Scientist: The target is a bacterial DUF3795 domain-containing protein: MMDKIAYCGFDCTKCPLYLLSKGNLDKVERERITVKLLEEYKELKREDLYCEGCKSNGKLFPYCNDCYIRKCCEAKGINNCSECAEFPCQELKDIFSKFPEGLENLKNFKLKNKR

The starting design is a 69-residue minibinder: QQQQRRRRSRAERRAAREYFASRFRAALRLRKALKASSSSESSLTREERRLRRNKMPYFHQAAYLLLQD

Co-folded model of the target and the binder:
Amino acid sequence: MMDKIAYCGFDCTKCPLYLLSKGNLDKVERERITVKLLEEYKELKREDLYCEGCKSNGKLFPYCNDCYIRKCCEAKGINNCSECAEFPCQELKDIFSKFPEGLENLKNFKLKNKR
Amino acid sequence: QQQQRRRRSRAERRAAREYFASRFRAALRLRKALKASSSSESSLTREERRLRRNKMPYFHQAAYLLLQD
């Protein structure tokens, strides 16, 4: 269950791009979510609305390619930022002020794996 | 002793969505500026550098909150 926690702590199962890629959505629901995203984010294209999760071996949303948090975790060989000795670093502090569930997800992941 | 954090209200979630969406759009503008060679990485403030390279946490939060409506 917590295996779907992104490197930054976000729960991928709550992301609309993940739902479009891995969810059991019919065509009507897929179009509804797609239109809603495109109306909110005019910078996006339909063909880019796809993500299987940043910790997967699958296709990722194009903007994930230059995500510093993911690259930092991959370089350190850690599962997410909760395993970093510098947790929480300034990168995380910038997003934690508006991302309270992500911080809790990371803390819960750390506790769960502290055997 | 710290109090348990209160859950966000509907108005707070809407404000957070708008904030995250604006941060994501700002990050895209910085990305475009660097690609067009109109600025370099060294000309960005520390905050702008973190924003540009970590746009995905802001997008995920904005998109999640968008679907909650």

How does it sit?

Colleague: Its third helix lies against target residues including Phe10, Pro16, Tyr41, Phe61 and Ile95. The first helix reaches target Glu40, Tyr63 and Lys98, and the second offers arginines to target Glu91 and Asp94. All structures and binding changes here are computed predictions, not measurements.

Scientist: The first step is Phe59Met/Ala62Asn, in the binder's third helix. Phe59 rests on target Leu17, Tyr41, Leu44 and Phe61, while Ala62 grazes Tyr41. What happens?

Colleague: The pair is predicted to bind worse. Asn62 hydrogen-bonds to target Tyr41, but Met59 loses Leu44. A flexible chain may fill this hydrophobic patch less well than a ring, though either substitution could be responsible.

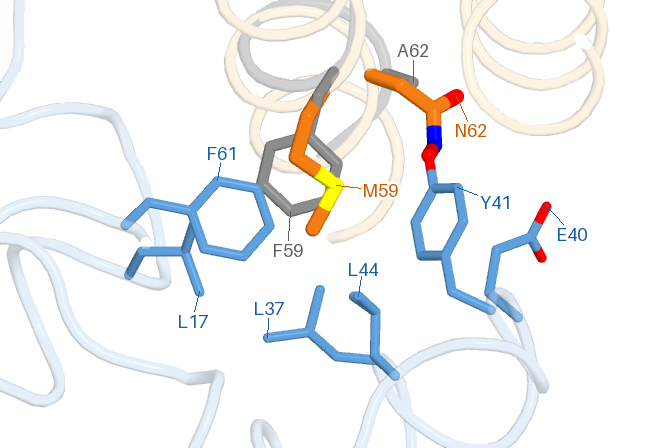
Phe59Met/Ala62Asn near target Leu17, Tyr41, Leu44 and Phe61, with old side chains gray, new ones orange and target residues blue. Here and below, any dashes link polar atoms that lie close in one sampled model; the text counts only contacts that most of the models share.

Scientist: And Leu28Arg/Ala63Leu? Leu28, in the first helix, touches target Glu43 and Tyr63; Ala63, in the third, touches Pro16.

Colleague: Predicted binding is about the same. Arg28 trades target Tyr63 for a salt bridge with Glu43, and Leu63 adds Leu17, Leu37 and Tyr41. The extra contacts bring no net benefit.

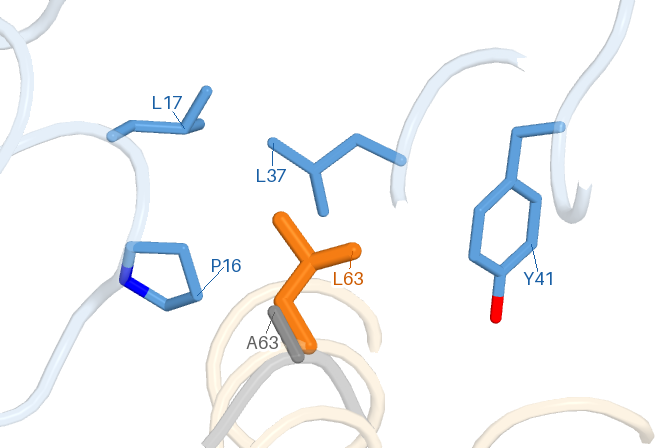
Ala63Leu beside target Pro16, Leu17, Leu37 and Tyr41.

Scientist: What about Pro57Trp/Ala63Met? Pro57, early in the third helix, meets target Cys8 and Ile95, and Ala63 meets Pro16.

Colleague: Again, little predicted change. Trp57 touches target Ile95 and Phe96, while Met63 adds Cys15, Leu37 and Tyr41. Both sites appear to accept bulk.

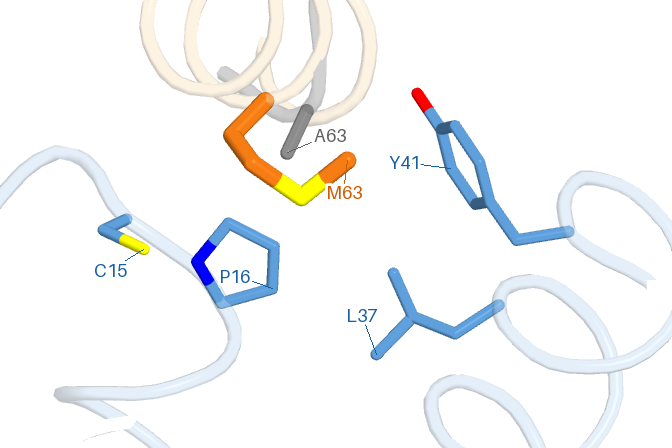
Ala63Met with target Cys15, Pro16, Leu37 and Tyr41.

Scientist: Arg50, in the second helix, lies along target Gln90 and Glu91 and salt-bridges Asp94. How does Arg50Lys fare?

Colleague: It comes out level in the predictions. Lys50 holds no lasting contact, which suggests that this design can spare the bridge.

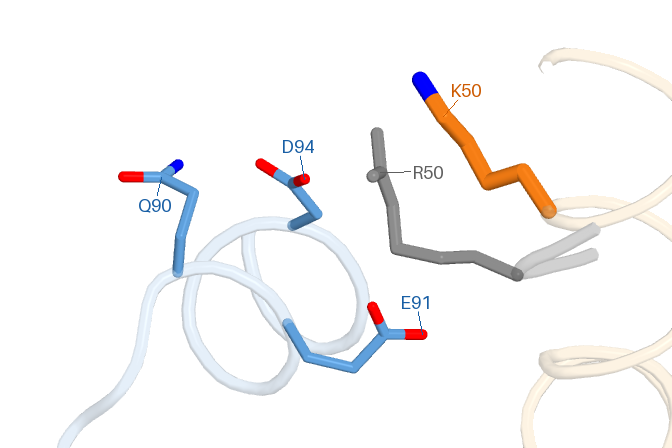
Arg50Lys near target Gln90, Glu91 and Asp94.

Scientist: Next is Pro57Ser/Leu67Asn. Pro57 touches target Cys8 and Ile95; Leu67, late in the third helix, touches Pro16 and Ile33.

Colleague: No real difference is predicted. Ser57 retains only target Ile95, and Asn67 only Pro16, so the missing hydrophobic contacts may be minor.

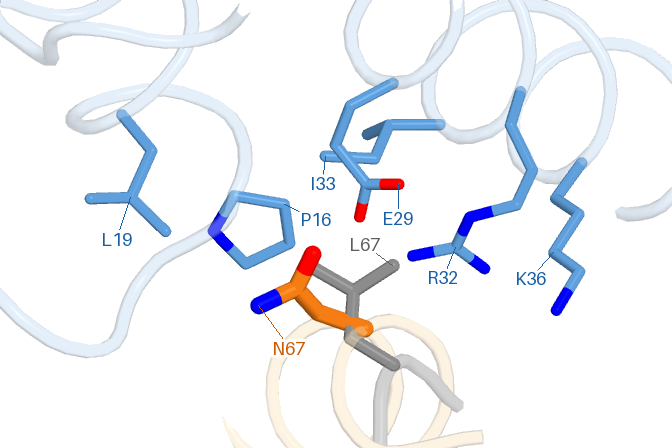
Leu67Asn near target Pro16, Leu19 and Ile33.

Scientist: What does Ala62Ser do, where the alanine just brushes target Tyr41?

Colleague: It gives a predicted gain and becomes the incumbent. Ser62 hydrogen-bonds to target Tyr41, probably supplying a polar partner with little added bulk. Asn62 also bonded there, in a losing pair, so such a bond is no guarantee.

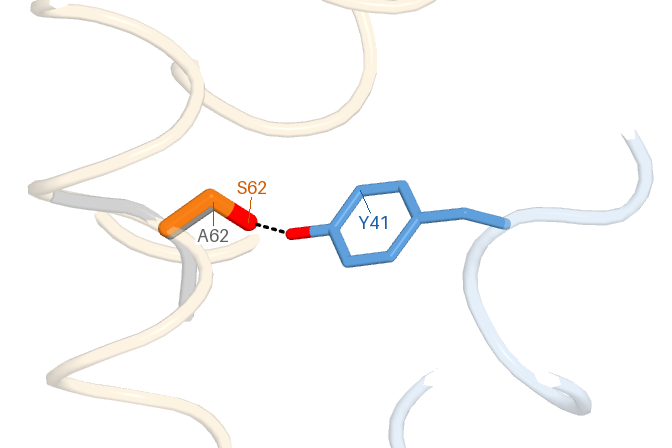
Ala62Ser beside target Tyr41.

Scientist: On that background, Leu28Ile? The leucine touches target Glu43 and Tyr63.

Colleague: Predicted binding holds steady. Ile28 keeps target Tyr63 and drops Glu43. The exact shape here seems to matter little.

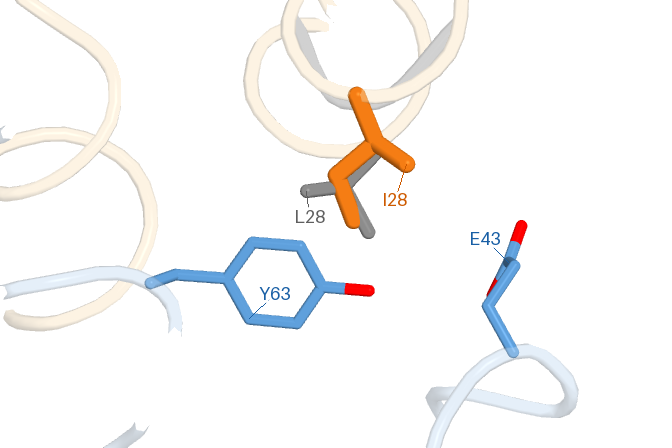
Leu28Ile with target Glu43 and Tyr63.

Scientist: Then Arg52Val/Lys55Pro. Arg52, in the second helix, skims target Tyr68. Lys55, opening the third, salt-bridges target Asp66 and hydrogen-bonds to the Tyr63 backbone.

Colleague: That is a predicted loss. Neither new residue keeps a steady hold on the target. Losing the lysine's polar bonds is a plausible cause, although the valine may contribute.

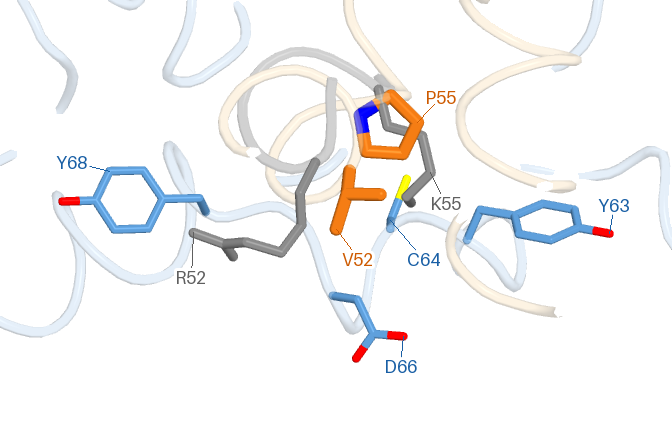
Arg52Val/Lys55Pro near target Tyr63, Asp66 and Tyr68.

Scientist: In the incumbent, Pro57 contacts target Cys8, Ile69 and Ile95. What about Pro57Phe?

Colleague: The prediction is essentially unchanged. Phe57 keeps target Ile95 and exchanges the others for Lys98 and Phe99. Along with tryptophan and serine, this suggests a permissive position.

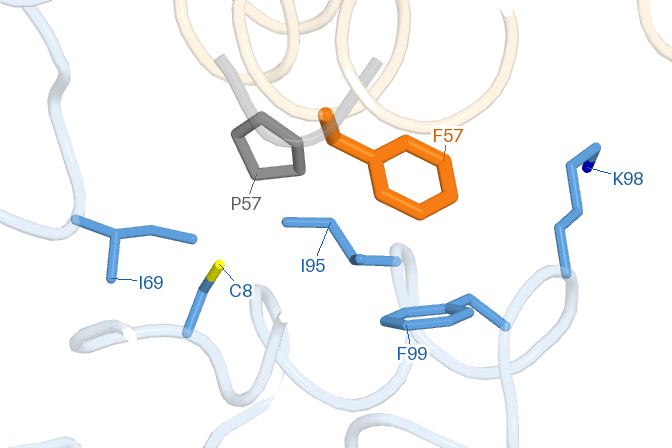
Pro57Phe among target Cys8, Ile69, Ile95, Lys98 and Phe99.

Scientist: And Lys55Gly/Ser62Ala? Lys55 bonds to target Asp66 and the Tyr63 backbone, and Ser62 to Tyr41.

Colleague: This variant is predicted to bind worse. Gly55 has no persistent contact, and Ala62 hardly reaches target Tyr41. Undoing the helpful serine might explain it alone, so the lysine's share is uncertain.

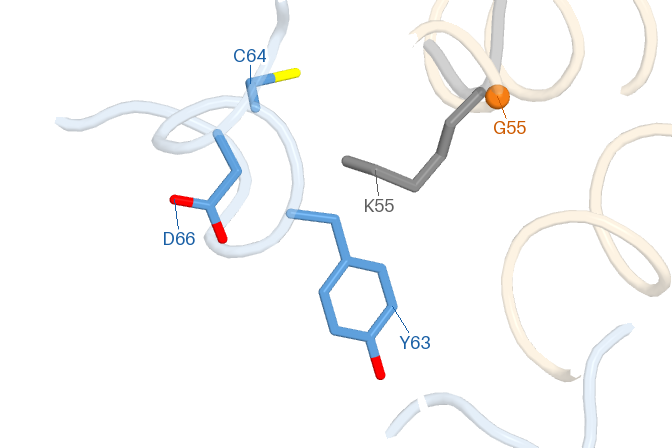
Lys55Gly near target Tyr63, Cys64 and Asp66.

Scientist: How about Lys55Ser/Leu67His? Lys55 has those same bonds, and Leu67 rests on target Pro16 and Ile33.

Colleague: Here too there is a predicted loss. His67 keeps both neighbors and adds target Leu19, whereas Ser55 loses touch. Every variant lacking Lys55 has lost ground, hinting that its reach and charge matter, though it is never replaced alone.

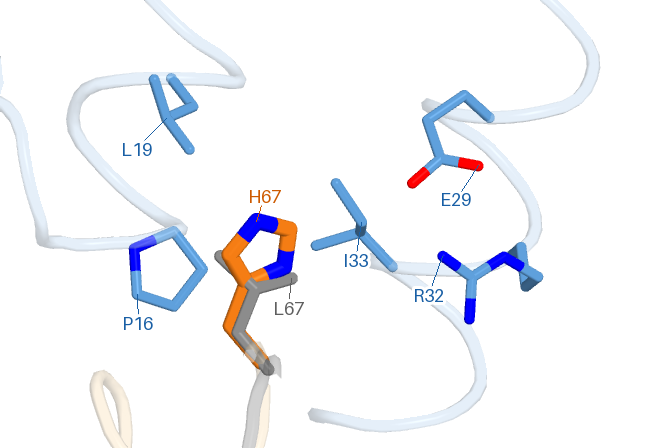
Leu67His with target Pro16, Leu19 and Ile33.

Scientist: Now Phe24Trp/Tyr64Glu. Phe24, in the first helix, lies against target Tyr41 and Phe61. Tyr64, in the third, meets Phe10, Lys14 and Phe99.

Colleague: The pair is predicted to bind better and becomes the incumbent. Trp24 spans target Tyr41, Glu43, Leu44 and Tyr63, and Glu64 stays against Phe10 and Lys14. The broader ring may cover its patch better, and the acid may suit the nearby lysine, but the credit cannot be divided.

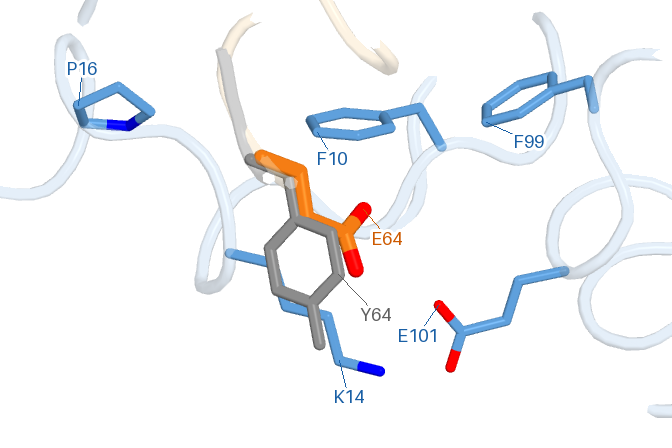
Tyr64Glu near target Phe10, Lys14 and Phe99.

Scientist: What follows from Arg25Gln/Gln61Glu? Arg25, in the first helix, touches target Glu43; Gln61, in the third, touches Phe99.

Colleague: A large predicted loss. The model cannot place this binder with confidence, so there are no new contacts to interpret. Removing a positive charge near target glutamates could hurt, as could putting an acid against a hydrophobic ring.

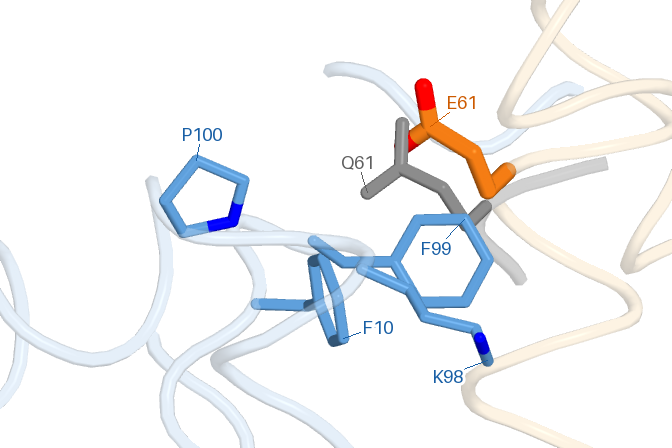
Gln61Glu near target Phe10, Lys98, Phe99 and Pro100.

Scientist: Consider Ala16Leu/Met56Ala. Ala16, in the first helix, has no steady contact. Met56, in the third, touches target Phe61, Tyr63, Cys64 and Cys67.

Colleague: Together they yield a predicted gain and are carried forward. Leu16 reaches target Lys98, while Ala56 retains only Cys64. The leucine's new packing may help, or the smaller alanine may let the helix settle; neither is isolated.

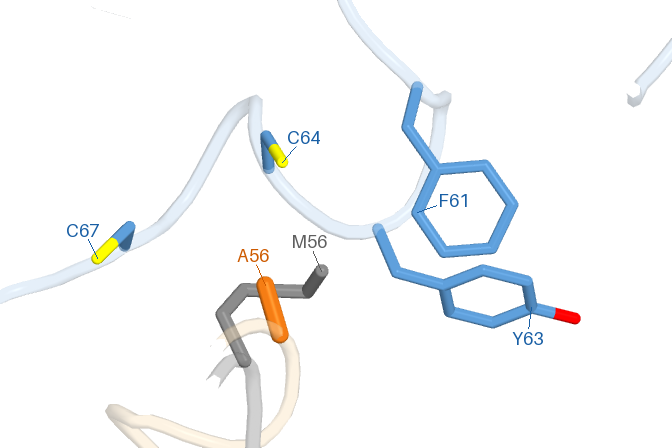
Met56Ala with target Phe61, Tyr63, Cys64 and Cys67.

Scientist: And Arg50Met/Leu67Lys? Arg50 touches target Gln90 and Glu91 and bridges to Asp94; Leu67 sits on Pro16 and Ile33.

Colleague: That design is predicted to bind far worse. Met50 touches target Glu91 and Asp94 without a salt bridge, and Lys67 exchanges Ile33 for Leu19. Since the bridge seemed dispensable earlier, a charge among hydrophobic neighbors is a suspect, though the background has changed.

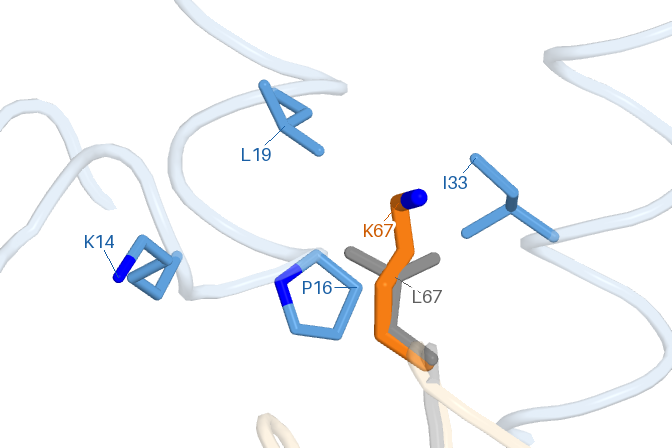
Leu67Lys near target Lys14, Pro16, Leu19 and Ile33.

Scientist: What about Tyr58Arg/Leu66Lys, both in the third helix? Tyr58 touches target Ile95 and hydrogen-bonds to the Asp94 backbone. Leu66 lies against Lys36, Leu37, Glu40 and Tyr41, its backbone bonding to Lys36.

Colleague: The predicted loss is large, and no reliable placement emerges. Both substitutions put positive charge where hydrophobic surface was packed, which may disrupt the fit.

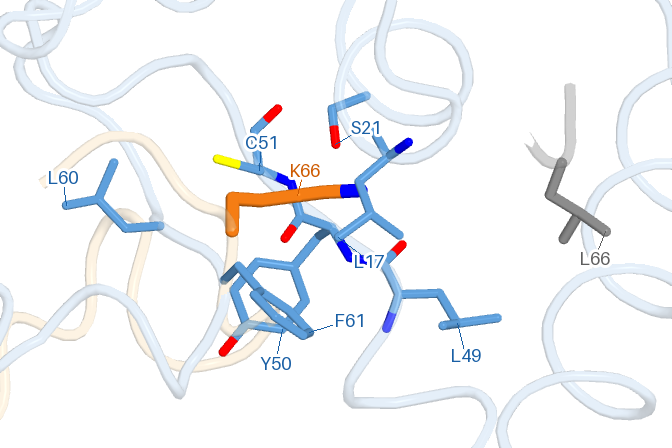
Leu66Lys, with the variant laid onto the earlier design's pose, near target Leu17, Tyr50 and Phe61.

Scientist: Trp24 covers target Tyr41, Glu43, Leu44 and Tyr63. What does Trp24His do?

Colleague: On its own, it is predicted to bind much worse. His24 keeps only target Tyr63, and the binder's Arg17 and Arg25 lose contacts with Glu40. A smaller, more polar ring probably cannot anchor the first helix as well.

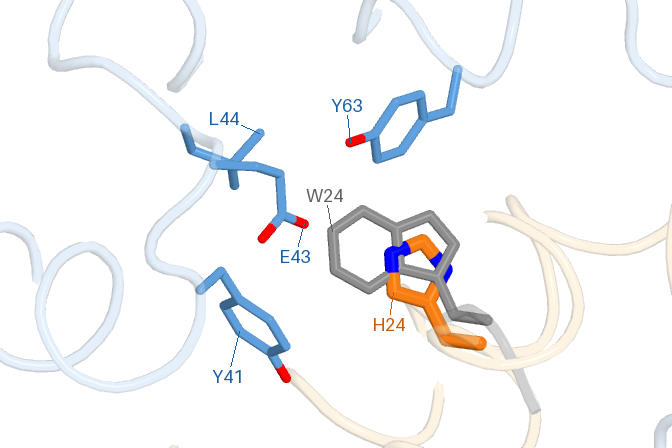
Trp24His with target Tyr41, Glu43, Leu44 and Tyr63.

Scientist: And Arg50Lys/Ala63Ile? Arg50 meets target Gln90, Glu91 and Asp94. Ala63 touches Pro16, and its backbone bonds to Tyr41.

Colleague: The result is a predicted loss. Lys50 keeps the salt bridge to target Asp94, and Ile63 adds packing against Cys15, Leu17, Leu37 and Tyr41. Earlier steps tolerated Lys50, Leu63 and Met63, so isoleucine's branching near the backbone might fit poorly, but the contacts do not settle it.

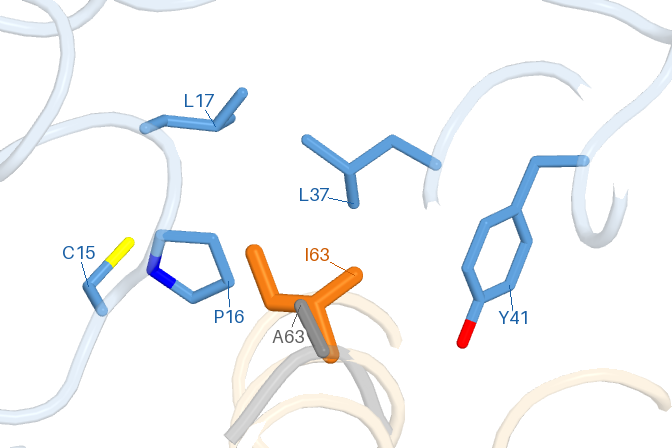
Ala63Ile among target Cys15, Pro16, Leu17, Leu37 and Tyr41.

Scientist: Which design comes out best overall?

Colleague: The one carrying Ala16Leu/Phe24Trp/Met56Ala/Ala62Ser/Tyr64Glu, which has a confidently modelled interface and is predicted to bind far better than the start: QQQQRRRRSRAERRALREYFASRWRAALRLRKALKASSSSESSLTREERRLRRNKAPYFHQSAELLLQD

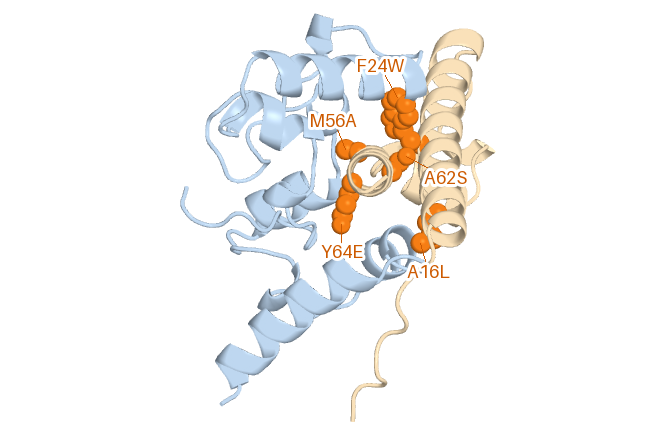
The final complex, with the target pale blue, the binder pale orange and side chains that differ from the start as orange spheres.

Scientist: So what does this target want from a binder?

Colleague: The predictions most clearly favor a large aromatic at binder position 24 and a small hydrogen-bonding serine at 62, both against target Tyr41. Paired substitutions suggest keeping hydrophobic packing from Tyr58, Phe59 and Leu66, positive charge at 25 and 55 facing target Glu43 and Asp66, and neutral Gln61 beside target Phe99. Leu16, Ala56 and Glu64 belong to favorable pairs, while positions 28 and 57 look tolerant.

The predictions argue against histidine at 24 and, less certainly, against positive charge at 58, 66 or 67, an acid at 61 and isoleucine at 63. Extra contacts alone do not reliably bring a predicted gain.